Q: The target is an amino-acid N-acetyltransferase from Mucilaginibacter: MKIENAANYRDEVIGLLATENLPVADLPLNLNNFLVALQNNEVIGVAGLEVYGTGALLRSLAVHAAHRGQGIADQLLQNISALGSLKGINELYLLTETAPAYFEKKGFVNITRAEVPAGVQQSSEFSHVCPQSAIVMKKII

The starting design is a 75-residue minibinder: MMSRREFFEEMAEYAKERAGEKFKEKLLRAAEKDEGDADFFIKLAREISEESGISQEEVLRRFVKVMKKFRRENQ

This is the structural model for those sequences.
């Protein structure tokens, strides 16, 4: 299993996200700030950033159901965080309905929507796609 | 103040110590070609990890630390 830039795997990323019931319609045109996990040349995981100045929205973190429980999500999160840091990002933001405990263990803390920078709030995920009941979390990286 | 060359040299010495001369050569070549974006460092950290047995997380933490030092000194 290895982690690579997602730019050449758009169709596979869309397929995985659709299978996991995650948004696909608002994916950026290029996936240069996304990473894929590959096993036997198959996309089995994805994570992405939307960059807004020195903050970024972490989105589309998913692992194929058949490959869960093997630490793939942890490796994707470690790599996407490092990608962000290497690109000059200081803060990651995310929305989650189902996994706040997972992200809390990874150093994210719950914050209010008002505490999110305006640029990140303008994202499709924050404004339209995710329900208002989703938990907002932040990590300094 | 850390120059771009000094940034690559610090990473190159770390890579040589952990995984060998070929990784130092990759970093110095990237510095000469004005290459070395974030994807380059992600891939290199994977390769160093595979060669040395050191976790990719530890290698990435070092790369991020040096990059942050470089940015602070050049603001």
């Amino acid at each position: 299993m290895k982690i690579e830039n997602a730019a050449n795997y758009r169709d596979e990323v869309i397929g995985l996200l659709a299978t996991e019931n995650l948004p696909v319609a608002d994916l950026p045109l290029n996936l240069n700030n996304f990473l894929v996990a590959l096993q036997n040349n198959e996309v089995i995981g994805v994570a992405g950033l939307e960059v807004y100045g020195t903050g970024a929205l972490l989105r589309s973190l998913a692992v194929h159901a058949a490959h869960r429980g093997q630490g793939i999500a942890d490796q994707l999160l470690q790599n996407i965080s490092a990608l962000g840091s290497l690109k000059g990002i200081n803060e990651l933001y995310l929305l989650t309905e189902t996994a706040p405990a997972y992200f809390e263990k990874k150093g994210f803390v719950n914050i209010t929507r008002a505490e999110v920078p305006a640029g990140v709030q303008q994202s499709s995920e924050f404004s339209h796609v995710c329900p208002q009941s989703a938990i907002v979390m932040k990590k300094i990286i | 103040m850390m120059s771009r060359r000094e940034f690559f040299e610090e990473m190159a010495e770390y890579a040589k110590e952990r995984a060998g001369e070929k990784f130092k050569e990759k970093l110095l070549r990237a510095a000469e070609k004005d290459e070395g974006d974030a994807d380059f460092f992600i891939k290199l950290a994977r390769e160093i990890s595979e060669e040395s047995g050191i976790s990719q997380e530890e290698v990435l933490r070092r790369f991020v630390k040096v990059m942050k030092k470089f940015r602070r000194e050049n603001q």

Where do they meet?

A: Binder helices 3 and 4 lie against the target helix running through Gln78, Ala82 and Leu86, and reach nearby strands and loops. All structures and binding effects here are computed, not measured.

Q: Would a variant with alanine 38 to lysine and leucine 60 to phenylalanine be preferred over the start? Ala38 rests against target Leu86 and Lys87, and Leu60 against target Asn79 and Ala82.

A: No, the start is predicted to bind far better. No reliable pose emerges. Either larger side chain might crowd the interface.

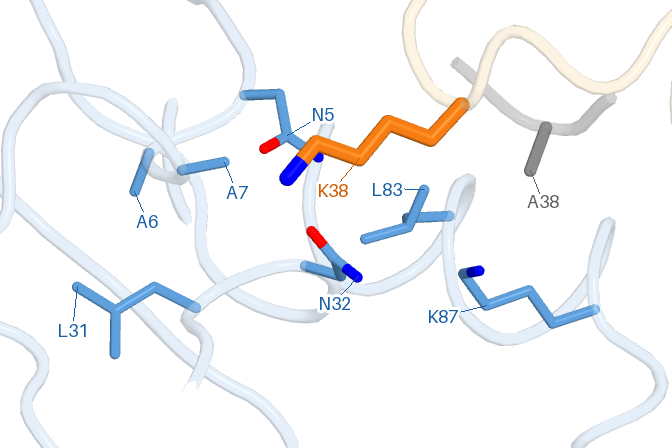
Alanine 38 to lysine, overlaid on the earlier pose, with the old side chain gray, the new one orange, and target residues, including Leu83 and Lys87, blue. These views use one predicted model apiece and draw its polar contacts as dashes; only those that persist from model to model count as bonds in the text.

Q: Binder Lys68 hydrogen-bonds to the backbone of target Ile141. Would lysine 68 to arginine be a step backward?

A: Yes, predicted binding worsens greatly, and the binder's placement becomes uncertain. The charge is unchanged, so arginine's broader tip may be the difficulty.

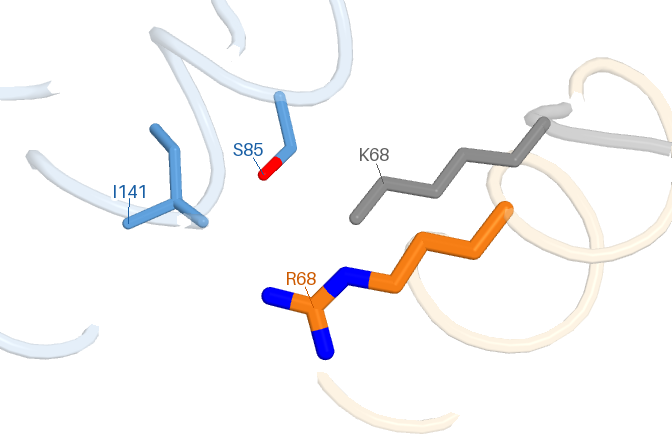
Lysine 68 to arginine, beside target Ser85 and Ile141.

Q: Would you keep or drop leucine 60 to arginine, at the contact with target Asn79 and Ala82?

A: Drop it; modelled binding suffers badly. There is no dependable pose, but a long, charged side chain probably fits poorly over the target's small, nonpolar Ala82.

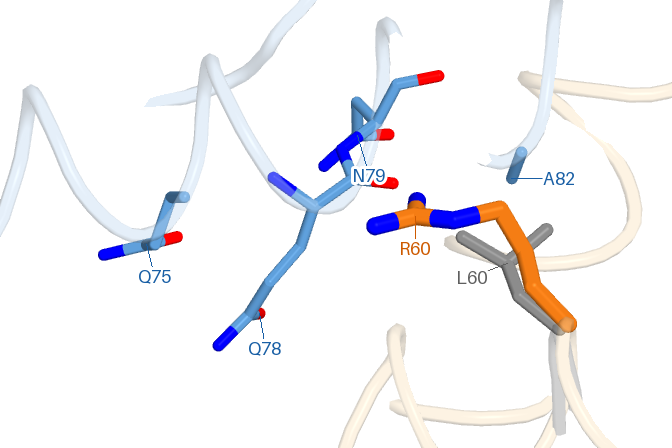
Leucine 60 to arginine, overlaid on the earlier pose near target Asn79 and Ala82.

Q: Does alanine 38 to glycine with glutamate 57 to glutamine gain or lose affinity? Ala38 meets target Leu86 and Lys87, while Glu57 hydrogen-bonds to target Gln78.

A: It loses much of its predicted affinity. Gly38 only grazes the target, and Gln57 touches Gln78 without the hydrogen bond. Glycine may also loosen the helix, though the two effects are not separated.

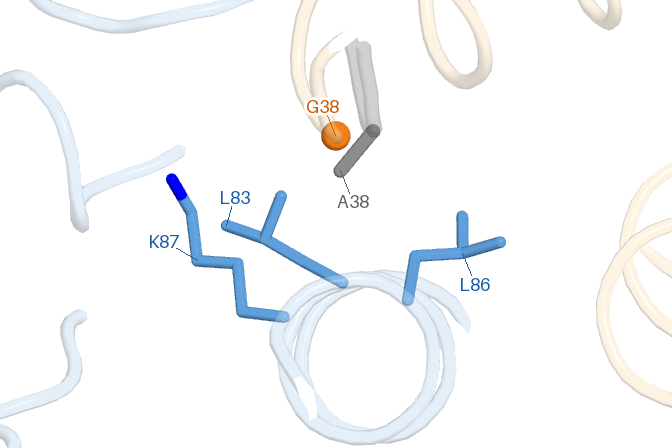
Alanine 38 to glycine, near target Leu83, Leu86 and Lys87.

Q: How do arginine 46 to glutamine and valine 64 to methionine affect the favourability of binding? Arg46 skims target Met1, Lys2, Ile3 and Gln75; Val64 sits against target Ala82, Ser85 and Leu86.

A: Computed favourability falls steeply. Without a trustworthy pose, contacts cannot show which replacement is responsible.

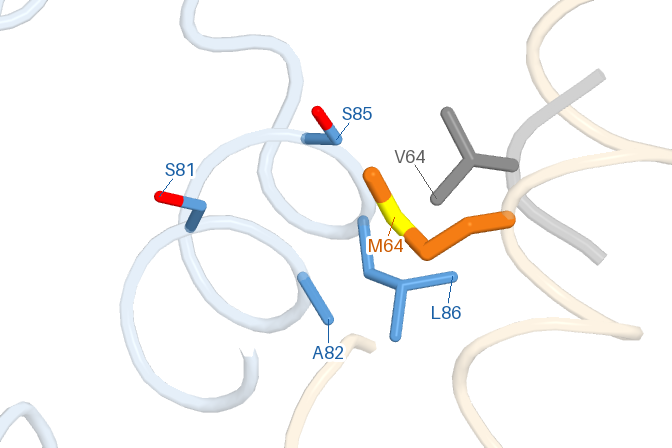
Valine 64 to methionine, near target Ala82, Ser85 and Leu86.

Q: Binder Gly36 lies in a loop, with no lasting target contact. What is the effect of glycine 36 to aspartate?

A: Neutral: expected binding is about the same. Asp36 finds no steady partner either, and the start remains the running best.

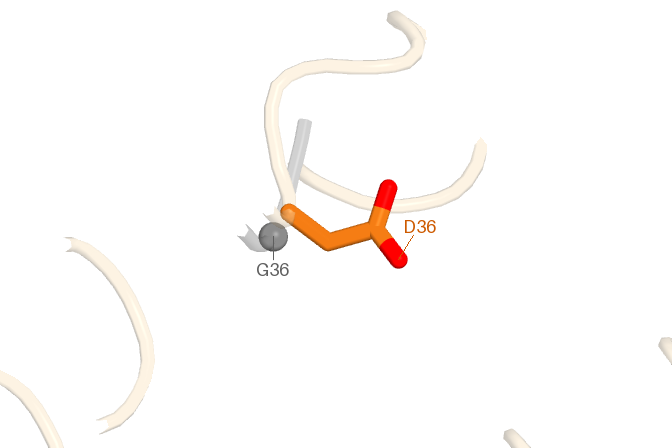
Glycine 36 to aspartate, with no target residue close enough to draw.

Q: Would arginine 46 to glutamine alone be preferred, given arginine's glancing contact with the target's first residues?

A: Yes, it is predicted to bind better and becomes the running best. Gln46 lies against target Lys2 and hydrogen-bonds to the Ile3 backbone. A shorter, neutral amide plausibly suits this strand and avoids repelling Lys2. This also implicates Met64 in the earlier pair.

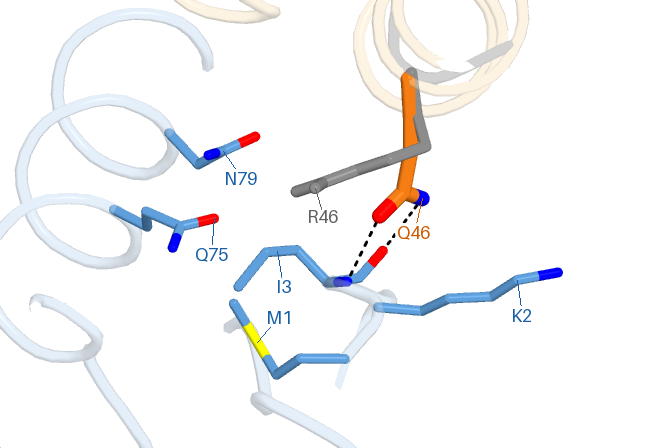
Arginine 46 to glutamine, near target Met1, Lys2 and Ile3.

Q: With Gln46 carried forward, is lysine 68 to arginine a step backward at the bond to target Ile141?

A: Yes, modelled binding worsens. Arg68 keeps that backbone hydrogen bond, so the contacts do not explain the loss.

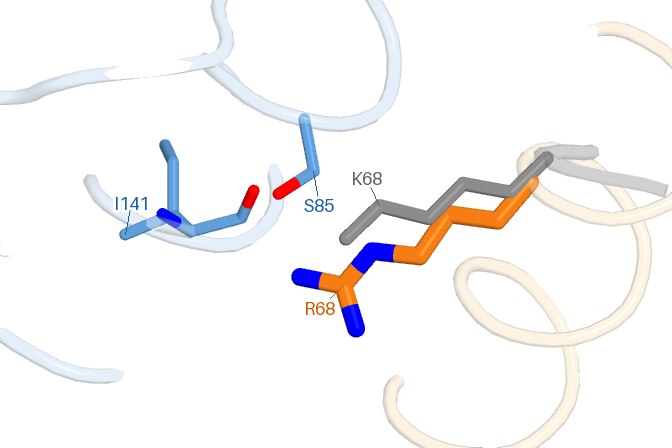
Lysine 68 to arginine, with target Ser85 and Ile141.

Q: Would you keep isoleucine 42 to serine with phenylalanine 63 to aspartate? Ile42 presses on target Ala82 and Leu83, and Phe63 brushes target Leu86.

A: Drop it; predicted binding suffers severely. Both new residues make only faint contact, the binder shifts, and hydrogen bonds to target Asn5 and Ile3 disappear. Losing two hydrophobic side chains may undermine both the interface and the binder's own packing.

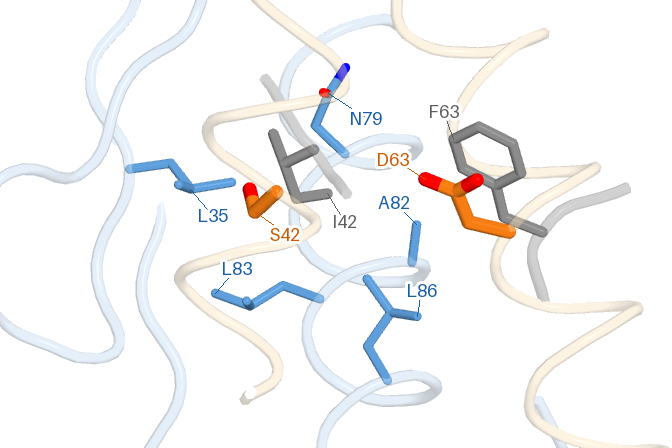
Isoleucine 42 to serine and phenylalanine 63 to aspartate, near target Leu35, Leu83 and Leu86.

Q: Binder Arg71 hydrogen-bonds to the backbone of target Ser85 and Leu86. Does arginine 71 to glutamate gain or lose affinity?

A: It loses heavily in the prediction. Glu71 has no stable contact, and hydrogen bonds elsewhere rearrange. Backbone oxygens at the end of the target helix probably disfavour a negative charge.

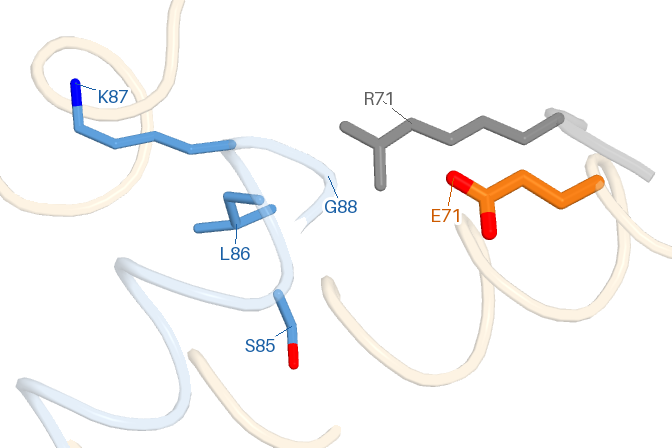
Arginine 71 to glutamate, near target Ser85, Leu86 and Gly88.

Q: What happens to favourability with alanine 38 to lysine and glutamate 50 to tryptophan? Ala38 adjoins target Leu86 and Lys87; Glu50 scarcely reaches target Lys2.

A: Predicted favourability drops sharply, with no convincing pose. Both Lys38 variants fare badly, suggesting crowding or repulsion near target Lys87, but neither isolates that replacement.

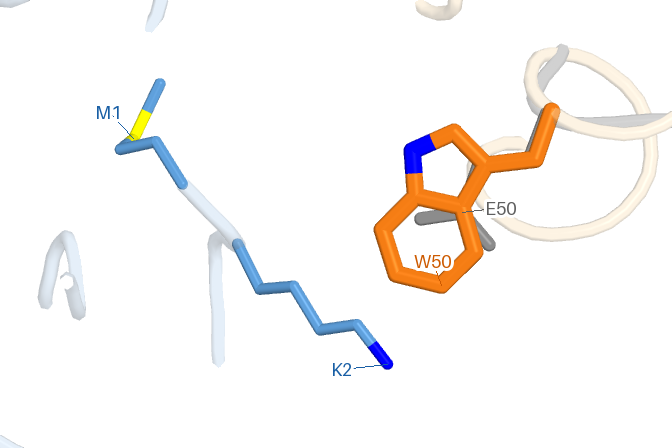
Glutamate 50 to tryptophan, overlaid on the earlier pose near target Met1 and Lys2.

Q: Binder Gln46 contacts target Lys2 and the Ile3 backbone. How would you characterise glutamine 46 to tryptophan?

A: Unfavourable: computed binding suffers. Trp46 leans on target Met1 and Lys2 but loses the backbone bond, while binder Ile42 loses its packing on target Ala82 and Leu83. New contacts elsewhere apparently cannot compensate.

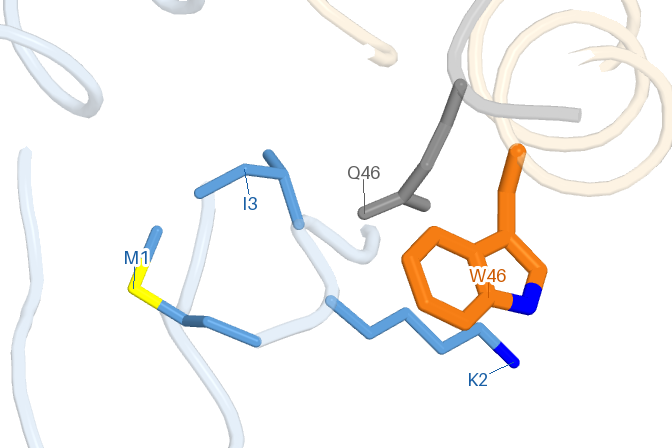
Glutamine 46 to tryptophan, beside target Met1, Lys2 and Ile3.

Q: Would valine 64 to threonine be preferred where valine meets target Ala82, Ser85 and Leu86?

A: No, the running best is expected to bind better. Thr64 touches the same residues, but its hydroxyl probably suits this largely nonpolar patch less than a methyl does.

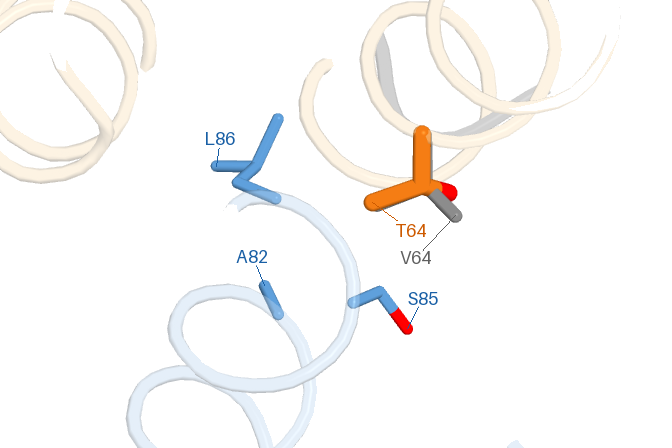
Valine 64 to threonine, with target Ala82, Ser85 and Leu86.

Q: Would glutamate 57 to asparagine with arginine 71 to leucine set the binder back? Glu57 bonds to target Gln78, and Arg71 to the target backbone at Ser85 and Leu86.

A: No, the prediction is more like standing still, and the running best stays. Asn57 still touches target Gln78, and Leu71 grazes target Ser85 and Gly88. The lost hydrogen bonds seem dispensable, suggesting that Glu71's penalty comes from its charge.

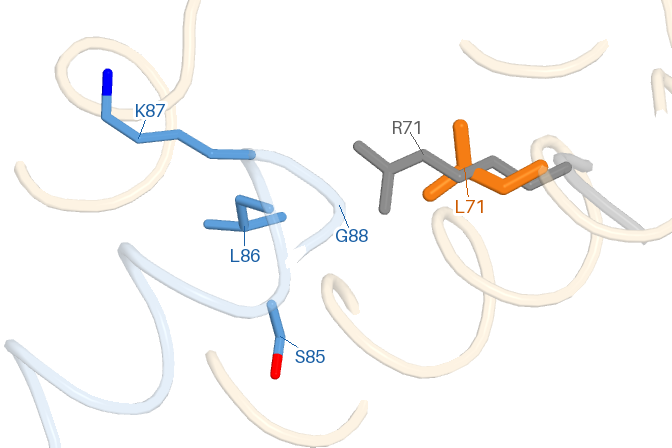
Arginine 71 to leucine, near target Ser85 and Gly88.

Q: Would you keep glutamate 50 to glutamine with glutamate 57 to glutamine? Glu50 brushes target Lys2, and Glu57 bonds to target Gln78.

A: Either way; predicted binding hardly shifts, so the running best stands. Gln57 hydrogen-bonds to target Asn79, and the bond to target Ile3 passes from binder Gln46 to Gln56. Gains and losses may cancel. Tolerance of Gln57 here casts suspicion on Gly38 in the earlier pair.

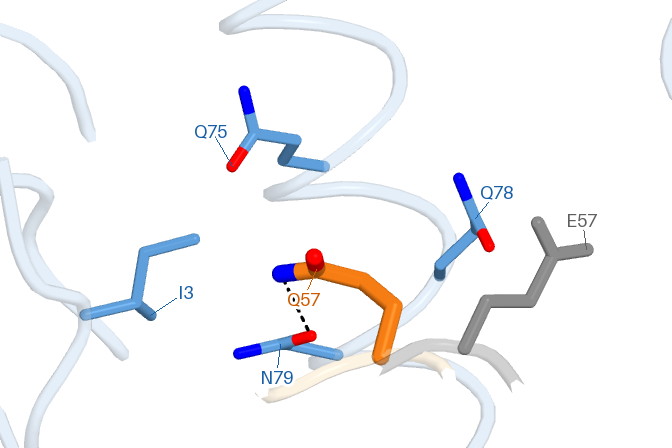
Glutamate 57 to glutamine, near target Gln75, Gln78 and Asn79.

Q: Does valine 64 to isoleucine with methionine 67 to serine gain or lose affinity? Val64 covers target Ala82, Ser85 and Leu86, and Met67 also touches that leucine.

A: It gains predicted affinity and becomes the running best. Ile64 keeps valine's partners, while Ser67 only skims target Leu86. Isoleucine's extra carbon may fill the patch better, but neither replacement can be credited alone.

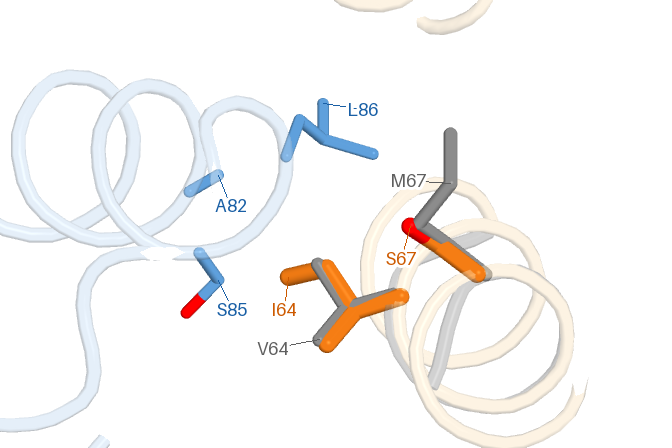
Valine 64 to isoleucine and methionine 67 to serine, near target Ala82, Ser85 and Leu86.

Q: Binder Leu60 now rests on target Ala82 only. How does leucine 60 to arginine affect favourability here?

A: It goes far down in the prediction, leaving no reliable pose. Again, this spot seems to suit a moderately sized nonpolar side chain.

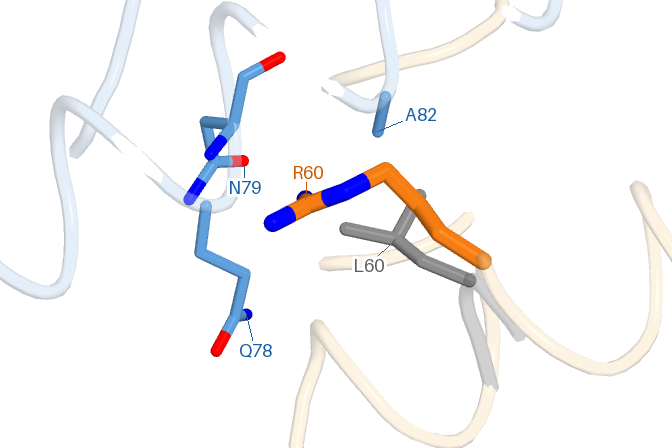
Leucine 60 to arginine, overlaid on the earlier pose near target Gln78, Asn79 and Ala82.

Q: What is the effect of glycine 36 to aspartate together with leucine 60 to arginine? Gly36 has no steady partner, and Leu60 touches target Ala82.

A: Unfavourable: modelled binding suffers, though less than with Arg60 alone. Asp36 forms a salt bridge with target Lys87, while Arg60 touches target Ala82 and hydrogen-bonds to Gln78 and Asn79. The bridge may steady the complex and partly offset arginine's cost.

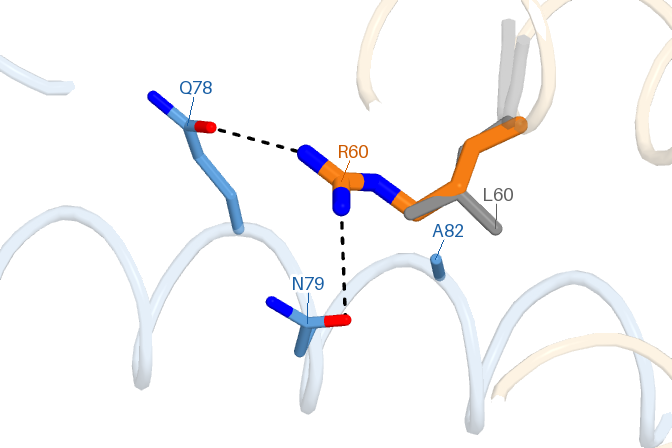
Leucine 60 to arginine, with target Gln78, Asn79 and Ala82.

Q: Which design is best overall?

A: The one carrying arginine 46 to glutamine, valine 64 to isoleucine and methionine 67 to serine. Its interface is confidently modelled, and it is predicted to bind far better than the start: MMSRREFFEEMAEYAKERAGEKFKEKLLRAAEKDEGDADFFIKLAQEISEESGISQEEVLRRFIKVSKKFRRENQ

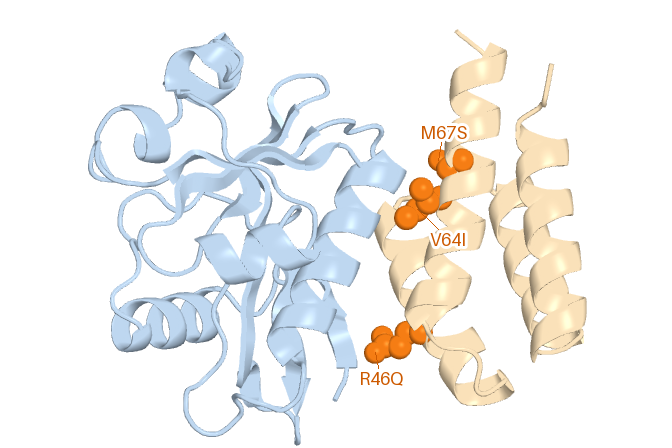
The final complex, with the target pale blue, the binder pale orange, and side chains that differ from the start as orange spheres.

Q: What does this target want from a binder?

A: The predictions favour a closely fitted nonpolar face over target Ala82, Leu83 and Leu86: small Ala38, with Ile42, Leu60 and Ile64, the last accompanied by Ser67. Around it they favour polar groups, with binder Gln46 reaching the target's Ile3 backbone and binder Lys68 its Ile141 backbone. Binder Asp39 and Gln56 bond to target Asn5 and Asn79, though no variant tests them. Binder positions 36, 50 and 57 appear more tolerant.

The predictions argue against giving the binder arginine at 60 or 68, glutamate at 71, tryptophan at 46, or threonine or methionine at 64. On the weaker evidence of paired replacements, they also discourage lysine or glycine at 38, and polar residues at 42 and 63.